Designing a minibinder for an LprI-like protein

A surface that sets glutamates beside leucine and isoleucine poses a chemical problem: a binder has to cover hydrocarbon while accommodating negative charges that are costly to take out of water. The target here, a lysozyme inhibitor LprI-like N-terminal domain-containing protein from Pseudoalteromonas, presented such a site.

Target sequence: MKALYFAIMALITFSCAANPNNTKLPCEDASNSLELEQCIAQKKDESEHRLTNELRLLQEQIQMAYAAEAELGNTLIDQVEKTQLAWSDFKAQSCQLEAFEIEQGTSAYETAINNCESRMNQTRIKALSQILN

Starting minibinder, 76 residues: QFGLSPAEDRRLRRYARQFLERVYGIPLPSDDPDDSDDPLAQELYRSFYEAMARVYRASGGTASRRELFRAASRLQ

Backbone model:
Amino acid sequence: MKALYFAIMALITFSCAANPNNTKLPCEDASNSLELEQCIAQKKDESEHRLTNELRLLQEQIQMAYAAEAELGNTLIDQVEKTQLAWSDFKAQSCQLEAFEIEQGTSAYETAINNCESRMNQTRIKALSQILN
Amino acid sequence: QFGLSPAEDRRLRRYARQFLERVYGIPLPSDDPDDSDDPLAQELYRSFYEAMARVYRASGGTASRRELFRAASRLQ
């Protein structure tokens, strides 16, 4: 029963997810500033999930690549974690700097932060994907 | 229409474009909204420019970009 229900839901989800239009500027469909701001917030949330998944994937790839040299693999994982902490602080400060002249407490400020963080997350995901290439 | 010199008008158009790009990530090819084919971007740009121009004139031409960005922020 649960397996059949899950399979049906997965088929529907896969069909929708295969639509290539979802990878193009979904925010262009916004008809007002509220919808645009909501779309930008959603893109930022999606980019945070992708970044978290990229980090998990990288740690798994390190563990597999260094299975015969686990101490060296753990050292590399520790370095990745340290860079991510430093990078996350840099992102927060960089986005606050970029939004400095926008009034805090407005939806414009929150949107500027979300736009900045989404852009930085995408650049970081690419950098992380290249570490073991 | 706001009694701005050509130099002042160019500066405020640049500020409105910068605000639109920084908040919404919408790149405009120039400080002319007619160069964009996005009607929402054009509407937002004009609204930001008009808000900035009113505050700029009320300040006697002394409002900083920060003060003009604050005016645009409050439209939303």

Every structure and binding outcome below was computed, and nothing was measured. Each variant was made from, and compared with, the best design so far, called the parent sequence. All swaps were in the binder.

With alanine in place of Leu40 and aspartate in place of Ser73, the first variant was expected to be a weaker binder. On helix 2, leucine had covered target Ala30, Ser31, Asn32 and Leu36, of which alanine reached only Ser31. On helix 3, aspartate hydrogen-bonded to target Thr106 but brought negative charge near target Glu103. Lost packing and repulsion were both plausible costs.

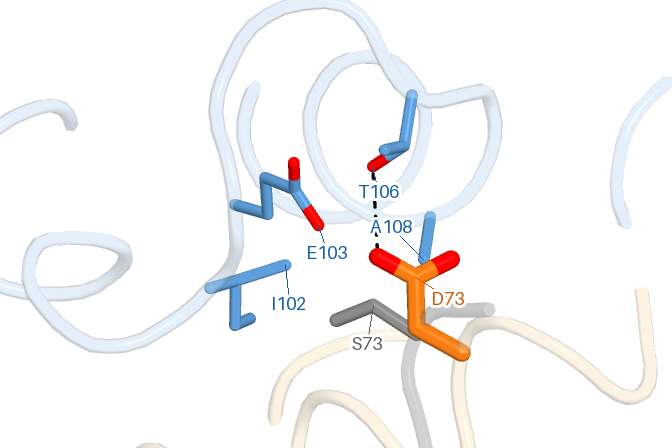
Aspartate in place of Ser73 near target Glu103 and Thr106, with the old side chain gray, the new one orange and target residues blue. Each close-up shows one of several predicted models, with close polar atoms joined by dashes; the text goes by what most predictions agree on, which may be fewer bonds.

Isoleucine in place of Arg22, with asparagine in place of Asp38, was expected to help. On helix 1, isoleucine gave up arginine's contacts with target Glu98 but kept the packing against target Ile102 and the backbone hydrogen bond to target Asn115. Binder Phe69 now reached that Ile102 too, suggesting a better nonpolar cluster. Loop position 38 made no steady contact either way, though its contribution was not isolated. Both swaps entered the parent sequence.

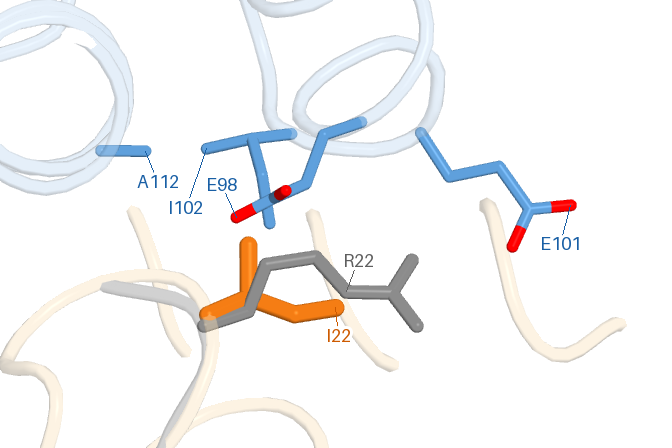
Isoleucine in place of Arg22, beside target Glu98 and Ile102.

Aspartate in place of Glu21, tryptophan in place of Leu40 and lysine in place of Arg74 were expected to hurt badly. The bulky tryptophan traded target Ala30 for Ser33, and lysine, though still positive, lost a helix 3 salt bridge to target Glu103. A backbone hydrogen bond from binder Asp21 to target Asn115 apparently could not compensate.

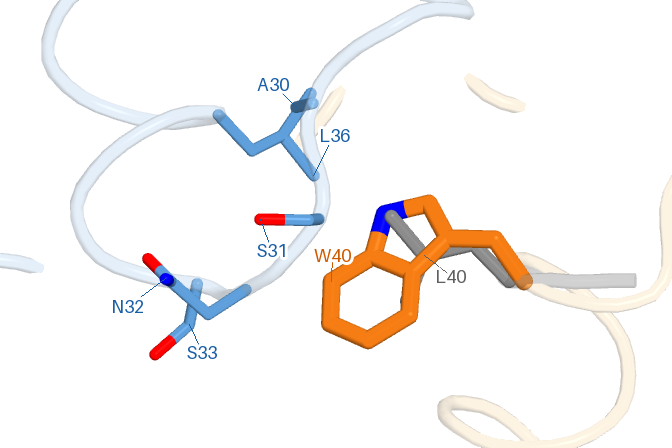
Tryptophan in place of Leu40 near target Ser33 and Leu36, with the old binder overlaid on the new pose.

Lysine in place of Thr62 and methionine in place of Phe69 left predicted binding about the same. Loop position 62 had no steady contact before or after. Methionine kept target Glu101 but lost Ile102, perhaps offset by a new hydrogen bond from binder Ser73 to the backbone of target Glu103. Neither swap was kept.

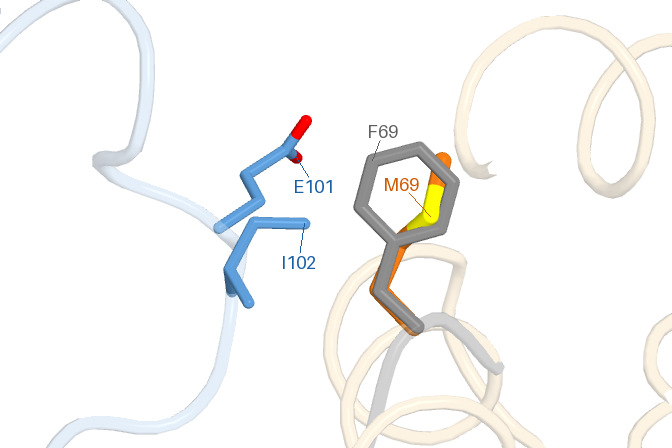
Methionine in place of Phe69, beside target Glu101 and Ile102.

A variant with phenylalanine in place of both Tyr24 and Leu44, plus valine in place of Phe69, was expected to be a much weaker binder. Without its hydroxyl, the helix 1 ring at 24 still lay against target Leu36, Ile40 and Thr111 but lost its hydrogen bond to target Glu37. That was a likely cost, although the other swaps could have contributed: Phe44 added packing around target Ser33, while Val69 kept its predecessor's partners.

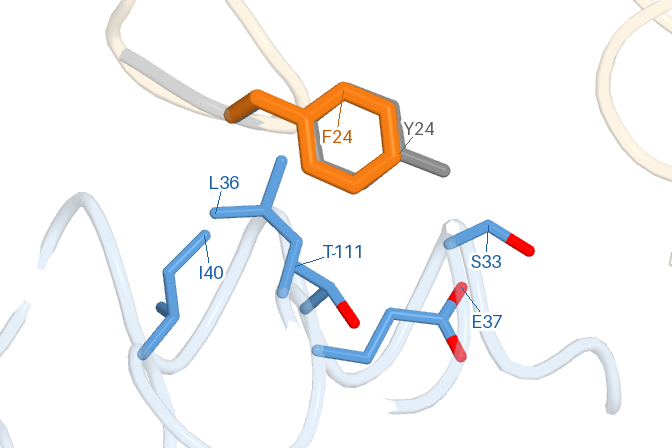
Phenylalanine in place of Tyr24, among target Leu36, Glu37, Ile40 and Thr111.

Pairing methionine in place of Phe69 with isoleucine in place of Ser73 was expected to hurt. Isoleucine touched target Glu103 as well as Thr106, but had no hydroxyl to offer these polar neighbors. Methionine held only target Ile102, and binder Tyr24 lost its bond to target Glu37.

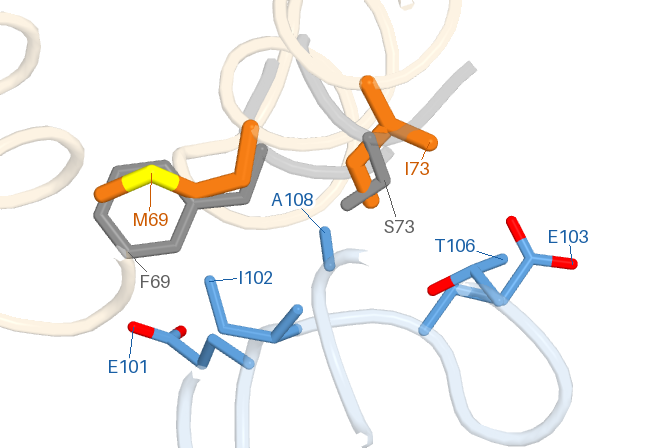
Isoleucine in place of Ser73 and methionine in place of Phe69, near target Ile102, Glu103 and Thr106.

Histidine in place of Tyr24, phenylalanine in place of Leu40 and tyrosine in place of Phe69 were expected to make a far weaker binder. Each new ring reached less of the target: His24 lost target Glu37 and Thr111, Phe40 lost target Ala30, and Tyr69 lost target Ile102. Aromatic character alone seemed insufficient.

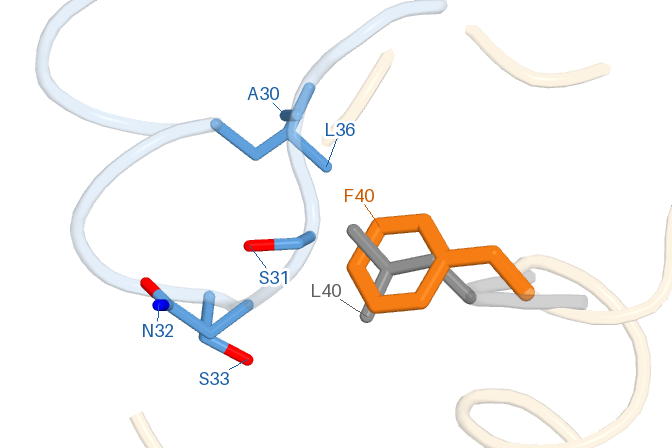
Phenylalanine in place of Leu40, near target Ser31, Asn32 and Leu36.

With arginine in place of Leu40, asparagine in place of Phe69 and histidine in place of Arg74, weaker binding was expected. The first two exchanged packing for hydrogen bonds to the target backbone, at Ala30 and Glu101 respectively, and histidine lost the salt bridge to target Glu103. Such hydrogen bonds compete with water and may have repaid little.

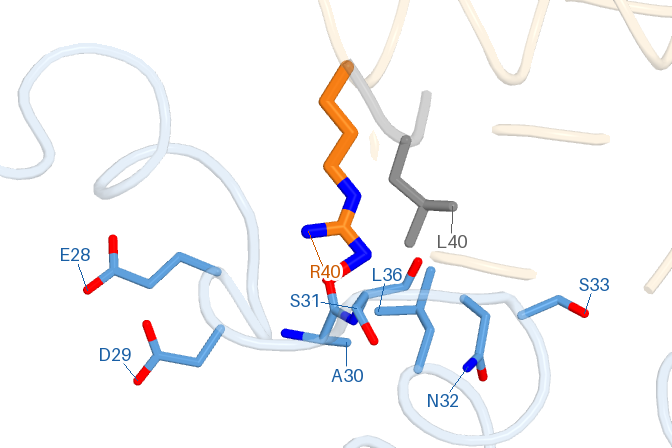
Arginine in place of Leu40, near target Ala30 and Leu36.

Leucine in place of Val23 and glutamine in place of Leu40 were expected to hurt greatly. The longer side chain at 23 kept target Ala108 but traded Thr111 for Ile102, and neighboring binder Tyr24 lost target Glu37, hinting that helix 1 sat differently. Glutamine replaced leucine's packing with a hydrogen bond to the backbone of target Ala30.

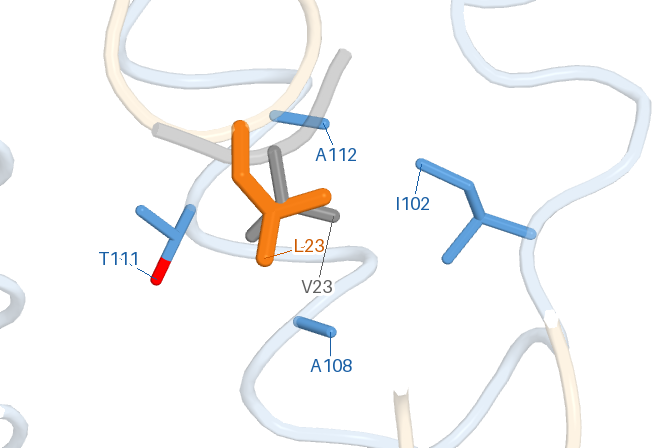
Leucine in place of Val23, among target Ile102, Ala108 and Thr111.

The variant carrying leucine in place of Phe19 and threonine in place of Arg65 was expected to be a weaker binder. On helix 1, Leu19 still met target Ile102, but binder Ile22 and Phe69 no longer did. On helix 3, threonine surrendered the salt bridge to target Glu101, although binder Arg66 formed one instead.

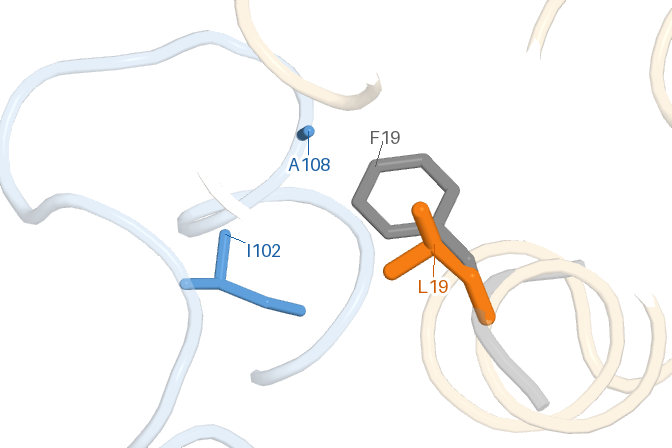
Leucine in place of Phe19, beside target Ile102 and Ala108.

Alanine in place of Gly25, lysine in place of Arg70 and histidine in place of Gln76 were together expected to hurt. Loop positions 25 and 76 only grazed the target before and after. Lysine on helix 3 stayed against target Glu103 without arginine's salt bridge, the most visible candidate for the cost.

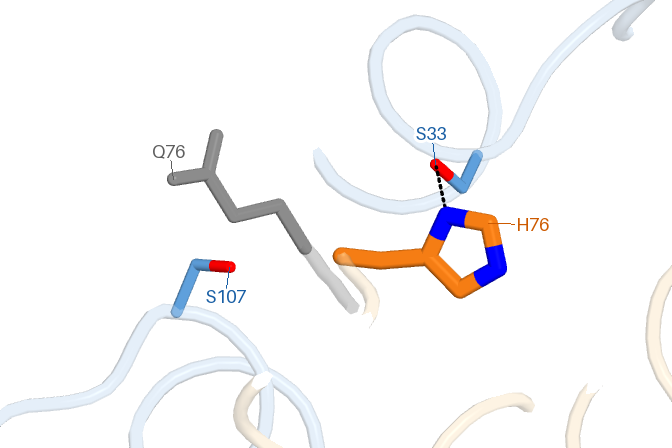
Histidine in place of Gln76, near target Ser33 and Ser107.

Isoleucine in place of Leu40, with valine in place of Ala51, was expected to make little difference and was not adopted. Isoleucine retained only target Asn32, and position 51 on helix 2 had no steady contact in either form. New hydrogen bonds from binder Glu21 and Ser73 may have balanced the lost packing.

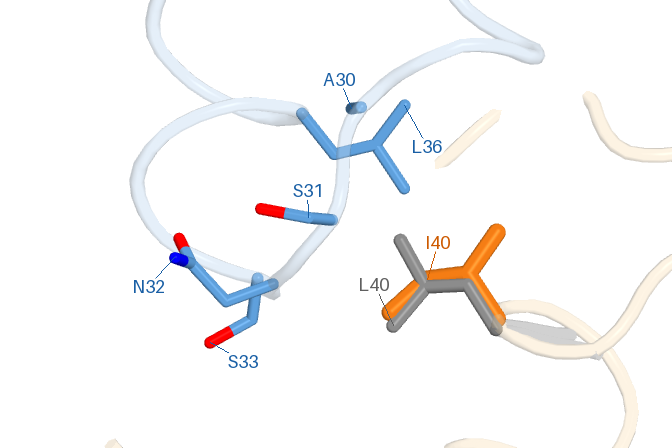
Isoleucine in place of Leu40, near target Asn32 and Leu36.

With glutamine in place of Leu40 and lysine in place of Arg66, the design was expected to be a weaker binder. Glutamine again gave up broad packing for a bond to the backbone of target Ala30. Lysine on helix 3 only brushed target Glu101, where arginine had rested against it.

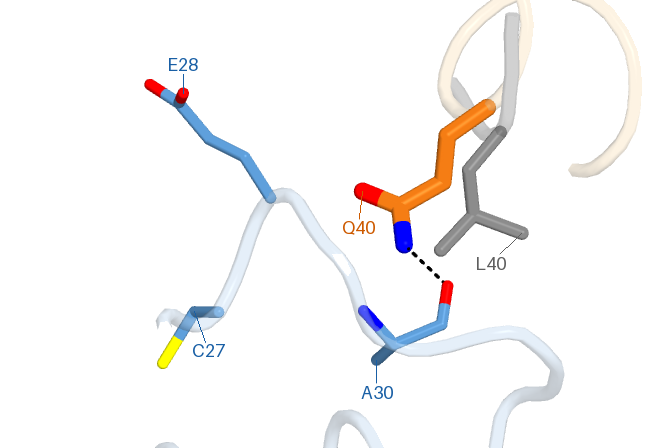
Glutamine in place of Leu40 near target Ala30, with the old binder overlaid on the new pose.

Glycine in place of Leu40 and asparagine in place of Arg70 were expected to hurt. Glycine left no steady target contact and may also have loosened helix 2. The short, neutral asparagine could not sustain the salt bridge to target Glu103.

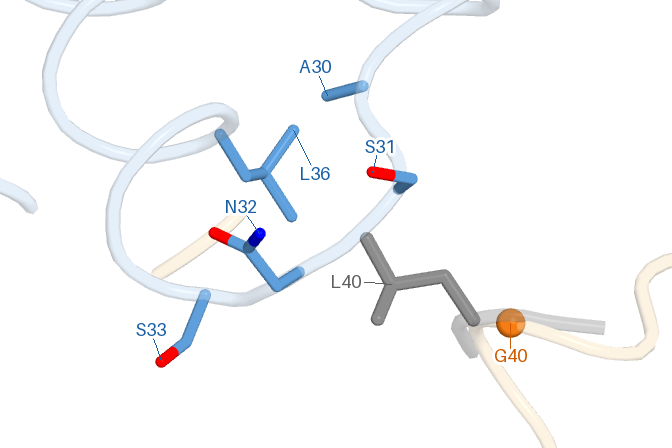
Glycine in place of Leu40, near target Ala30, Ser31, Asn32 and Leu36.

Combining histidine in place of Tyr24, arginine in place of Leu40 and glutamine in place of Arg70 gave a much weaker predicted binder. All three helices lost contacts. Histidine held only target Leu36, arginine traded packing for a bond to the backbone of target Ala30, and glutamine scarcely reached target Glu103.

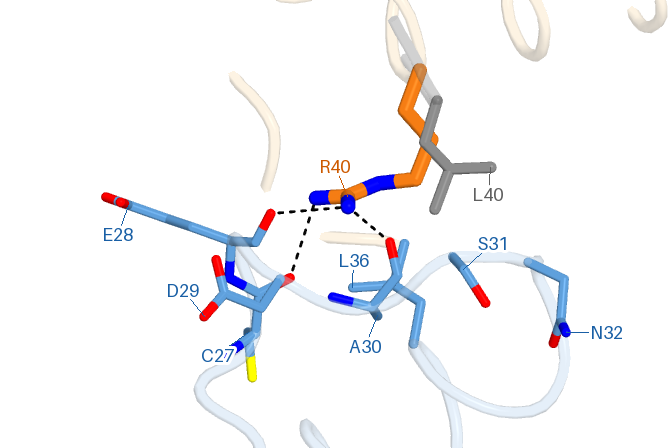
Arginine in place of Leu40, near target Asp29, Ala30 and Ser31.

Alanine in place of Leu40 and aspartate in place of Ser73, now tried on the updated parent sequence, were again expected to hurt. Alanine merely skimmed target Ala30, while aspartate bonded to target Thr106 with its charge close to target Glu103. As before, binder Tyr24 lost its hydrogen bond to target Glu37.

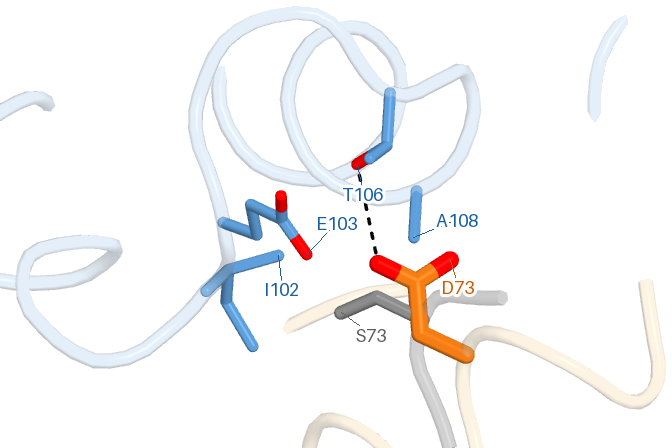
Aspartate in place of Ser73, beside target Glu103 and Thr106.

For phenylalanine in place of Tyr24, lysine in place of Leu40 and asparagine in place of Arg74, the expectation was a weaker binder. The hydrogen bond to target Glu37 disappeared, as did the salt bridge from position 74 to target Glu103. Lysine, like the other long polar residues at 40, bonded to the backbone of target Ala30 without reproducing leucine's packing.

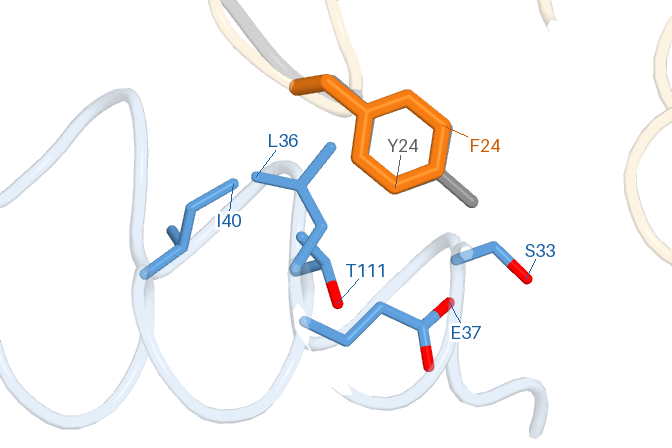
Phenylalanine in place of Tyr24, near target Leu36 and Glu37.

Tyrosine in place of Phe19, arginine in place of Ile22 and phenylalanine in place of Arg74 were expected to hurt. The restored arginine formed a salt bridge with target Glu101, but tyrosine hardly met target Ile102, and Phe74 lost the bridge to target Glu103. The new charge pair apparently did not cover those losses.

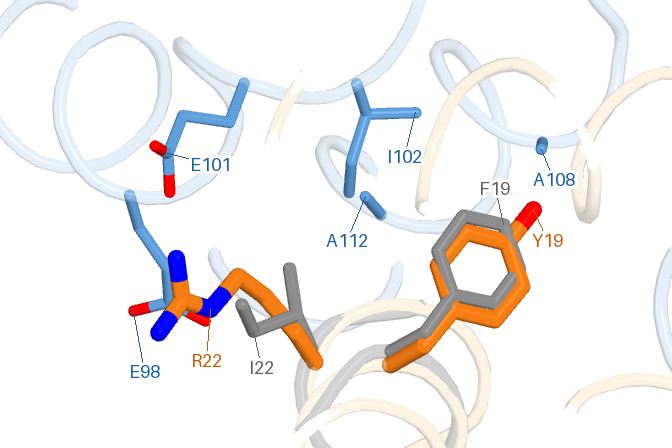
Arginine in place of Ile22 and tyrosine in place of Phe19, near target Glu98, Glu101 and Ile102.

With alanine in place of Asp32, leucine in place of Arg66 and methionine in place of Phe69, the variant was expected to be a stronger binder, and all three swaps were kept. Binder Leu66, Met69 and Arg65 lay against target Glu101. Binder Ser73 gained a hydrogen bond to the backbone of target Glu103, while binder Arg70 lost its salt bridge there. Methionine had brought similar contacts earlier without a predicted gain, so Leu66 or Ala32 may have mattered. Leucine could suit the hydrocarbon stem of a glutamate, whereas loop position 32 had no steady contact to explain an effect.

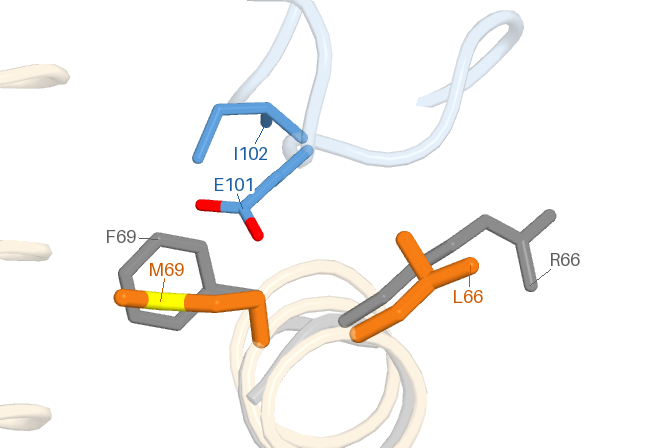
Methionine in place of Phe69 and leucine in place of Arg66, beside target Glu101 and Ile102.

That variant was the best overall. Carrying Ile22, Ala32, Asn38, Leu66 and Met69, it had a confidently modelled interface and was expected to be a far stronger binder than the start.

Final sequence: QFGLSPAEDRRLRRYARQFLEIVYGIPLPSDAPDDSDNPLAQELYRSFYEAMARVYRASGGTASRLELMRAASRLQ

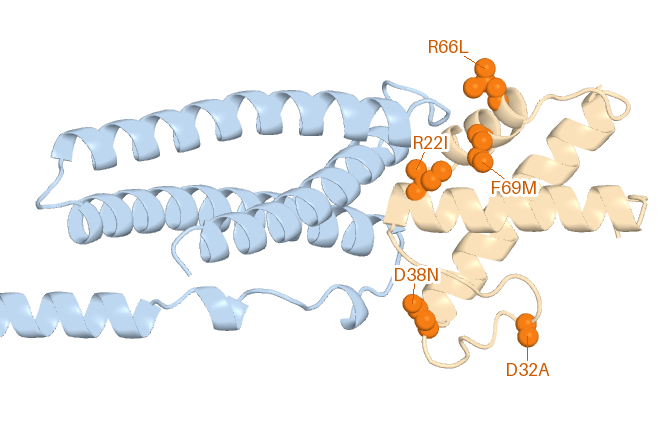
The final complex, with the target pale blue, the binder pale orange and side chains that differ from the start as orange spheres.

The predictions favored a nonpolar face on binder helix 1, with Phe19, Ile22 and Val23 gathered around target Ile102. Beside them, Tyr24 offered a ring to target Leu36, Ile40 and Thr111 and a hydroxyl to target Glu37. On helix 2, they favored a medium aliphatic side chain at position 40, with leucine kept and isoleucine apparently tolerated. On helix 3, they favored arginines at 65, 70 and 74 facing target Glu101 and Glu103, nonpolar packing at 66 and 69, and a small hydrogen-bond donor at 73.

Because swaps always came in groups, the cautions were inferences. The predictions argued against tiny, aromatic or polar residues at binder position 40, against replacing Tyr24, against negative charge at 73, and against assuming that lysine could stand in for arginine.